# Minibinder design against a Bacillales transcriptional regulator

The target is a winged helix-turn-helix transcriptional regulator from Bacillales, or possibly one domain of it.

Target sequence: MVTIDLDTKVKFLHGLSHKTRNQILECIKDREKTVSEIVTDMKASQSNISQHLSCLKDCGLIVGRQEGKYIYYSLRNQQVRDLLSMIDIVLADVQNDIASCKNFVQGGDC

Starting binder, 87 residues: SEREAERLLARADRLNQRFARAYKRLKRQGLSIFDFPEIDRLFDIFDRIDELVAESPEPGEEFRREMRRLVRDARRALRRLERKLDQ

Structure prediction before any mutation:
């Protein structure tokens, strides 16, 4: 059994705890993209996107595949994809808990 | 002026390149980015610069004032980070 120390876990979660990095992950969720494609999708500077990509790669969330002069970035694997989906599921559940079906207000009462 | 806005953007780009180099140095030394609060500060500053550019297609006085502040803050944070890496 592999034991993950707390410091490593915190570092990994830190990679996720940023708005821009979450936007990048969503941008490449369905297919790999080059830096240029990500920059176009996000309307951000290439240098800033490249730096965030470095952080995401270091945290184990994405991989780069070199083909010629270009690097294509994608989510590391299905486990990362499942993790990102689970985060959304948890957050939806928390929102439902706060505004549960009986108490939920999204434009009105349940 | 427009010329000042262009100079500020060029300086911000050069600072981002220095940030990328400092980040690589940190990694090569086997250090954790979490031990350096300057890393998150720099990410926030450069994200804010991107937002400001997207929000302000015409760089007026408010744009220049905010850019001057962001560039100053980025330079300060980057110099602190670089000094820590040099020791």
């Amino acid at each position: 059994m592999v034991t993950i120390d707390l410091d490593t876990k915190v570092k990994f979660l830190h990679g996720l705890s940023h708005k821009t990095r979450n936007q990048i992950l969503e941008c490449i969720k369905d297919r790999e993209k080059t830096v240029s494609e990500i920059v176009t999708d996000m309307k951000a500077s290439q240098s800033n996107i490249s730096q965030h990509l470095s952080c995401l790669k270091d945290c184990g969330l994405i991989v780069g595949r070199q083909e010629g002069k270009y690097i294509y970035y994608s989510l590391r694997n299905q486990q990362v994809r499942d993790l990102l989906s689970m985060i959304d599921i948890v957050l939806a559940d928390v929102q439902n808990d706060i505004a549960s079906c009986k108490n939920f207000v999204q434009g009105g009462d349940c | 002026s427009e010329r000042e806005a262009e100079r500020l953007l060029a300086r911000a780009d050069r600072l981002n390149q220095r940030f990328a180099r400092a980040y690589k140095r940190l990694k090569r030394q086997g250090l954790s980015i979490f031990d350096f609060p300057e890393i998150d500060r720099l990410f926030d500053i450069f994200d804010r610069i991107d937002e400001l550019v997207a929000e302000s297609p015409e760089p007026g006085e408010e744009f220049r004032r905010e850019m001057r502040r962001l560039v100053r803050d980025a330079r300060r944070a980057l110099r602190r980070l670089e000094r820590k890496l040099d020791q």

The site is mostly helical. It spans target V10, K11, H14, H18, T20 and R21, a loop bearing A44 and S45, and the helix that follows, with S47, N48, Q51, H52, S54, C55, D58 and C59. The binder meets it with helix 1, helix 2 and the loop between them. All structures and binding changes here are computed, with none measured in the lab.

Each design edits the running best, initially the starting binder. Residues belong to the binder unless marked as the target's.

## Around target H14, S47 and D58

The first design pairs K27P with D40L, and predicted binding worsens greatly. K27 in helix 1 forms a salt bridge with target D58; proline loses it, and the hydrogen bond from Y23 to the same aspartate goes too. In helix 2, leucine still lies against target H14 but cannot hydrogen-bond to it as D40 does. New loop contacts with target V10 and H14 do not compensate. Proline may also distort the helix, though the two edits cannot be separated.

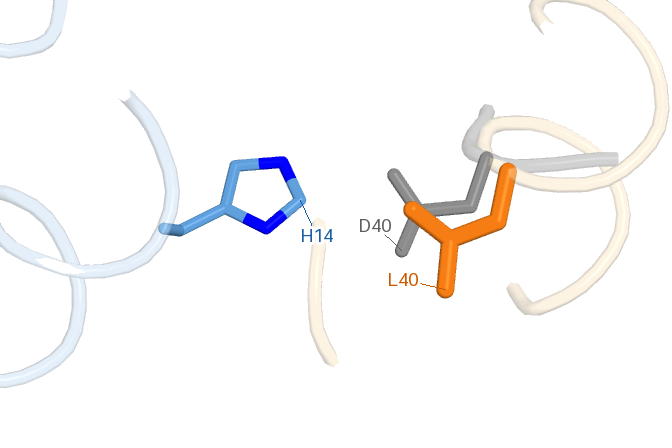
D40L beside target H14, with the old side chain gray, the new one orange and target residues blue. These views use one predicted model apiece and draw its polar contacts as dashes; the text goes by what most predictions agree on, which may be fewer bonds.

With F34S and P57D, predicted affinity stays about level with the running best. F34, in the loop, rests against target K11 and H14, while serine keeps only H14. Meanwhile I33 gains contact with target H14, and F43 with target H18. Position 57, in another loop, makes no lasting target contact in either form. The ring at 34 appears dispensable, and both edits are set aside.

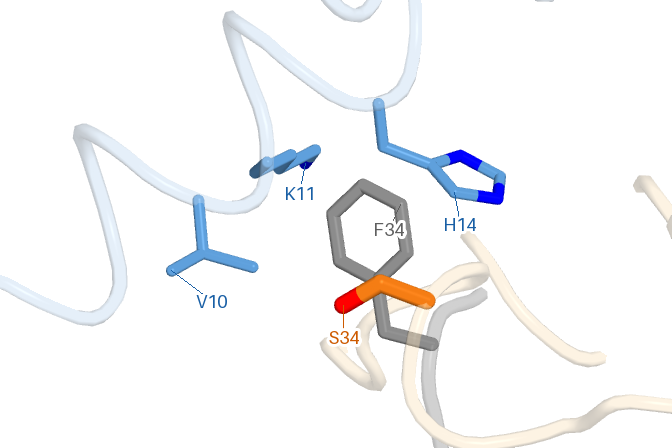
F34S with target V10, K11 and H14.

Binding-wise, the N16Y variant is predicted to be essentially unchanged. N16 in helix 1 sits against target S47. Tyrosine keeps that contact, reaches target N48 and hydrogen-bonds to target S45. These additions bring no evident gain, so the running best stands.

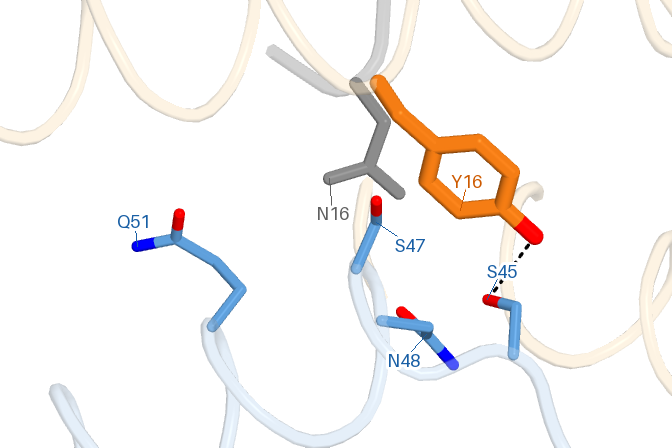
N16Y with target S45, S47, N48 and Q51.

On the matter of K27E, modelled binding suffers. The lysine's salt bridge with target D58 gives way to a carboxylate close to another carboxylate. Lost attraction and added repulsion are the likely causes, and K27 stays.

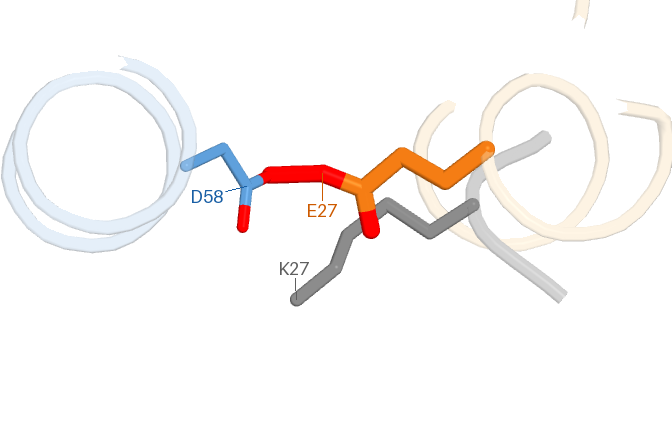
K27E beside target D58.

The next design combines D13E and F34V, and predicted binding improves. D13 in helix 1 only grazes target S47, whereas glutamate, one carbon longer, hydrogen-bonds to it. In the loop, valine keeps contact with target H14 and trades target K11 for the hydrophobic V10, while I33 settles against target H14. Either edit or both could be responsible. This design becomes the running best.

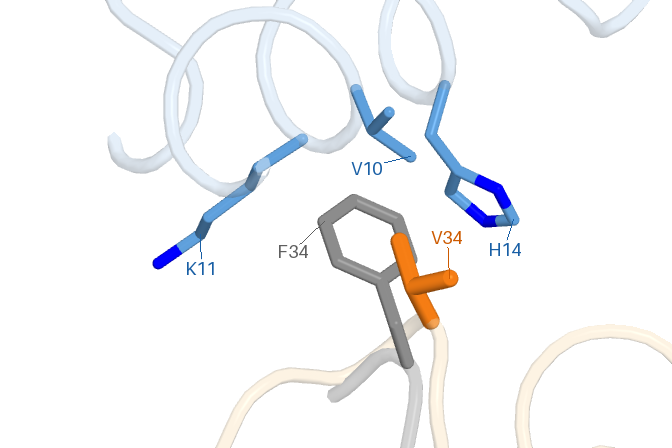
F34V with target V10, K11 and H14.

## The surface of target Q51, H52 and C55

For F43S, predicted affinity falls below the running best. F43 in helix 2 lays its ring across target Q51, H52 and C55. Serine merely brushes target H18, N48 and H52, and is probably too small to cover this surface. The edit is dropped.

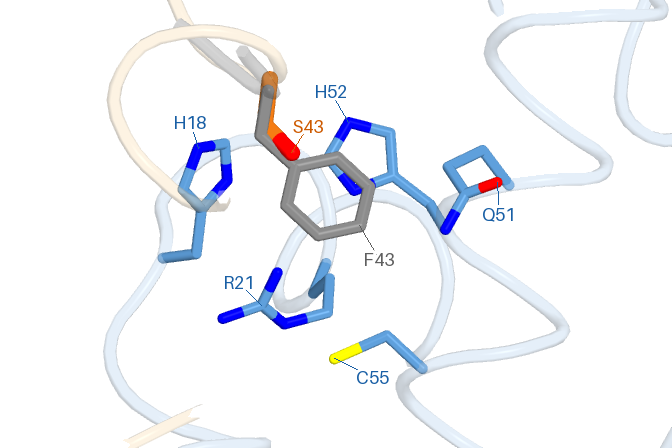
F43S with target H18, R21, Q51, H52 and C55.

The variant carrying E13H and F43L is impaired in its predicted binding. Histidine loses the hydrogen bond from E13 to target S47, although N16 forms one instead. Leucine keeps target Q51 and H52 but falls short of C55, and added loop contacts with target K11 and C59 do not make up the difference. As with serine, a smaller residue at 43 may cover too little, but E13H could also contribute. Neither edit is kept.

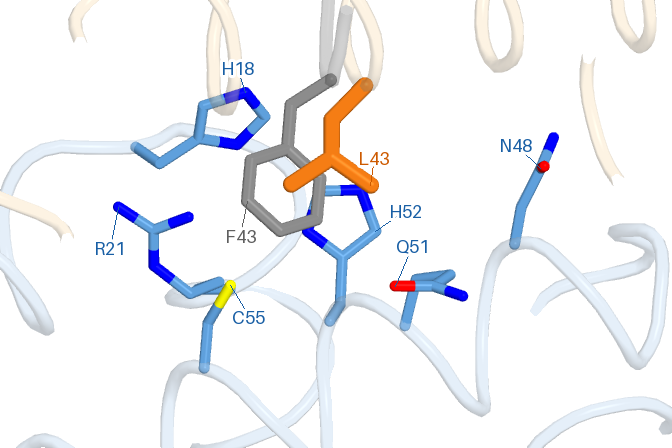
F43L with target H18, R21, N48, Q51, H52 and C55.

With Y23R, computed binding suffers. Y23 in helix 1 lies along target Q51, C55 and D58 and hydrogen-bonds to D58. Arginine could in principle pair with that aspartate, yet it only skims the area. K27 also loses its packing on target D58, and F43 on target C55, despite new hydrogen bonds from N16. The rigid ring seems to support its neighbours' contacts as well as its own, and Y23 stays.

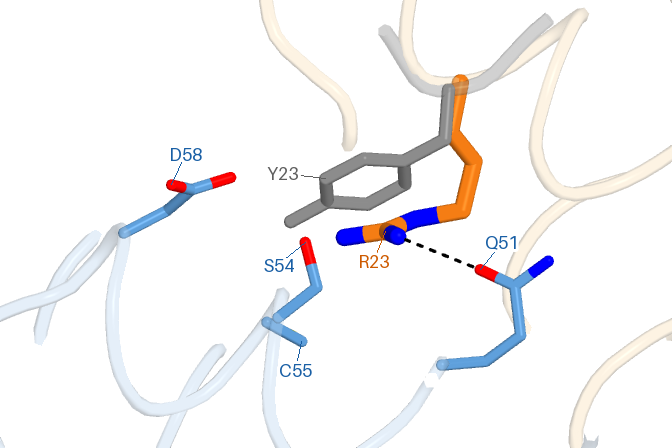
Y23R with target Q51, S54, C55 and D58.

## The polar patch at target S45 and S47

N16A comes next, and predicted binding improves. Asparagine rests on target S47, which alanine hardly reaches, so the contacts do not explain the gain. Alanine's strong helix preference may help, at a position where tyrosine's extra contacts make little difference. N16A joins D13E and F34V in the running best.

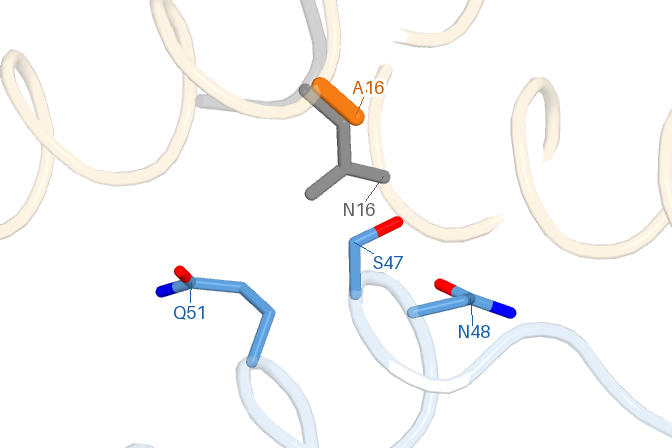
N16A with target S47, N48 and Q51.

For F43L together with D50R, predicted affinity drops far below the running best. No reliable bound arrangement emerges, so the new contacts are unknown. D50 in helix 2 normally nestles against target A44 and S45, hydrogen-bonding to the S45 backbone and to the S45 and N48 side chains. A long, positive arginine is unlikely to reproduce this, but the ring of F43 is lost at the same time. Both edits are dropped.

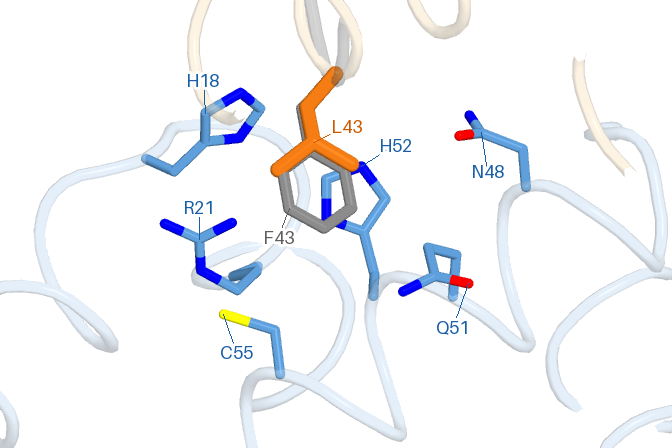
F43L, with the variant laid onto the earlier design's pose, beside target H18, R21, N48, Q51, H52 and C55.

## The loop and helices near target C55

The I33M variant is about unchanged in predicted binding. Isoleucine in the loop leans on target H14; the longer methionine does so too and extends to target C55. The extra reach brings no clear benefit, and I33 stays.

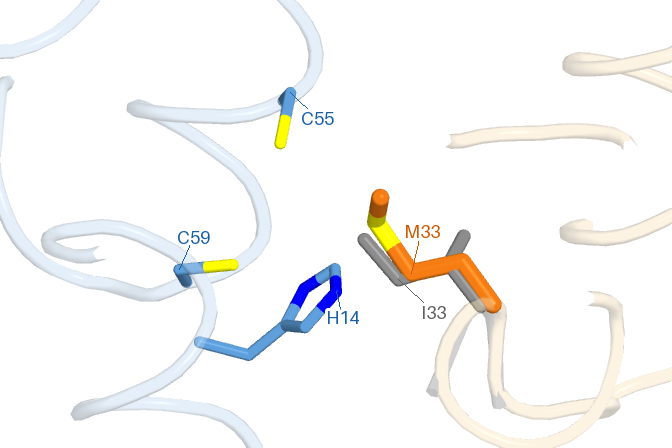
I33M with target H14, C55 and C59.

When E13F and Y23V are made together, modelled binding suffers. Phenylalanine cannot replace the hydrogen bond from E13 to target S47 and finds no stable contact. Valine only grazes target Q51, giving up tyrosine's contact with target C55 and hydrogen bond to target D58. F43 again loses target C55, as with Y23R. This fits a supporting role for the tyrosine, though the cost cannot be divided between the edits. Neither is kept.

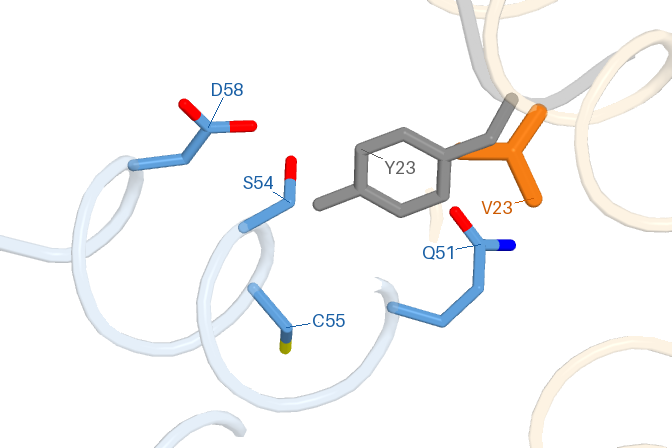
Y23V with target Q51, S54, C55 and D58.

The following design pairs Y23E with D50P, and predicted binding worsens greatly. The model cannot place this binder with confidence. Glutamate would replace the ring at 23 with a negative charge near target D58. Proline would remove the hydrogen bonds to target S45 and N48 and could bend helix 2. Either might be enough, and both are discarded.

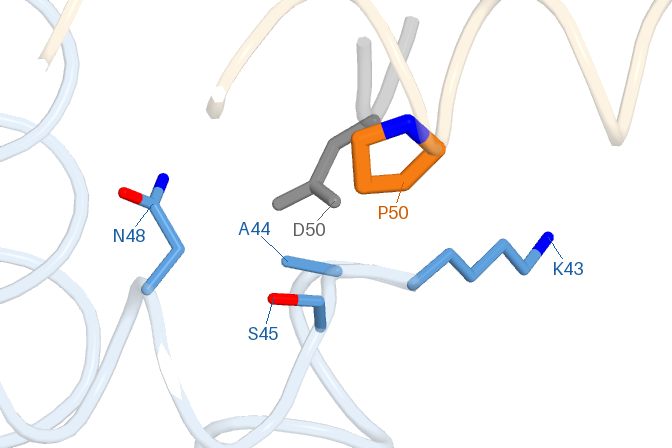
D50P with target K43, A44, S45 and N48.

For I33L, predicted affinity is roughly retained. Leucine meets target H14 as isoleucine does, and Y23 picks up contact with target S54. Together with I33M, this suggests that the loop position accepts various hydrophobic side chains of similar size. The running best stands.

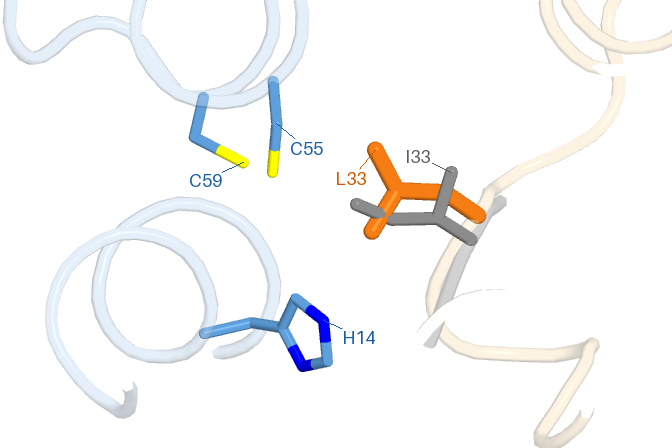
I33L with target H14, C55 and C59.

## Helix 2 at target H18

Binding-wise, the D44N variant is predicted to be much the same. D44 hydrogen-bonds to target H18, while the neutral asparagine makes only glancing contact. That bond apparently contributes little, and the edit is not carried forward.

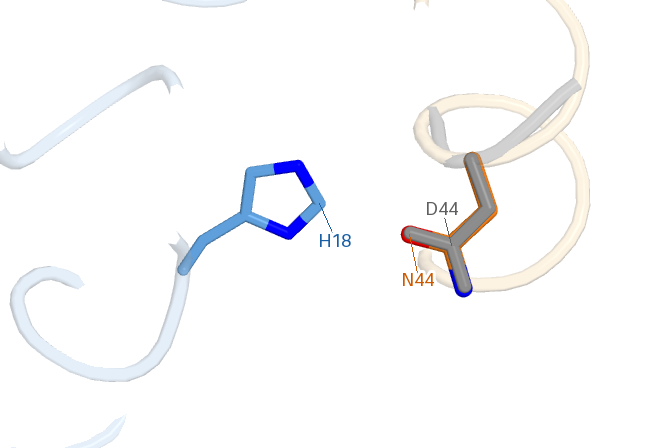
D44N beside target H18.

With D47G, computed binding suffers severely. D47 sits against target T20 and hydrogen-bonds to target H18, T20, N48 and H52, linking two stretches of the target chain. Glycine keeps only a faint contact with target N48, and E13 loses its bond to target S47. A new salt bridge from D40 to target R21 and contact between F43 and target H18 do not compensate. Losing the network is the likely cause, perhaps worsened by glycine loosening the helix. D47 stays.

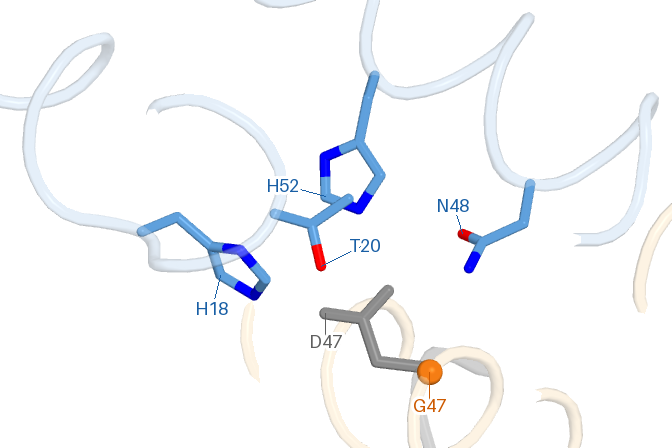
D47G with target H18, T20, N48 and H52.

## The interface as a whole

The best design overall carries D13E, N16A and F34V. Its interface is modelled with confidence, and its predicted binding is far better than the starting binder's.

Final sequence: SEREAERLLARAERLAQRFARAYKRLKRQGLSIVDFPEIDRLFDIFDRIDELVAESPEPGEEFRREMRRLVRDARRALRRLERKLDQ

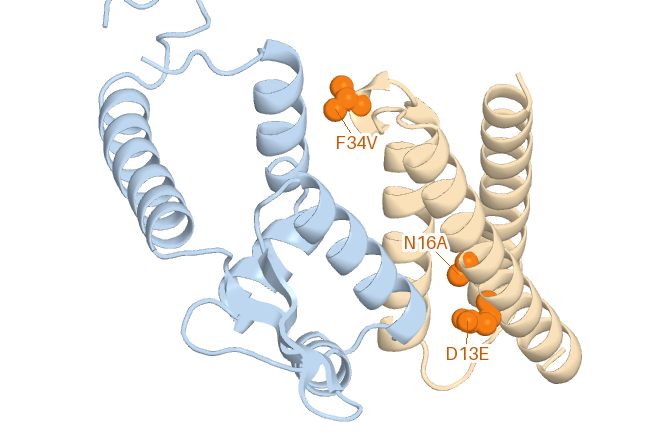
The final complex, with the target pale blue, the binder pale orange and side chains that differ from the start as orange spheres.

The predictions favor aspartate at binder position 47, among target H18, T20, N48 and H52. They also favor aromatic rings over target Q51 and C55, with phenylalanine at 43 and tyrosine at 23, whose hydroxyl reaches target D58. Lysine at 27 supplies the matching charge for that aspartate. D50 at the target S45 loop, E13 at target S47 and D40 at target H14 look worth keeping, though each is edited only alongside another position.

Alanine is favored at 16. The loop near target H14 is more forgiving, with isoleucine, leucine or methionine at 33 and no apparent need for a ring at 34, while 44 accepts asparagine.

The predictions argue against a negative charge facing target D58, the loss of either ring at 23 or 43, and glycine at 47. Proline in the contacting helices is also suspect. Extra contacts alone, as with N16Y and I33M, do not ensure better predicted binding.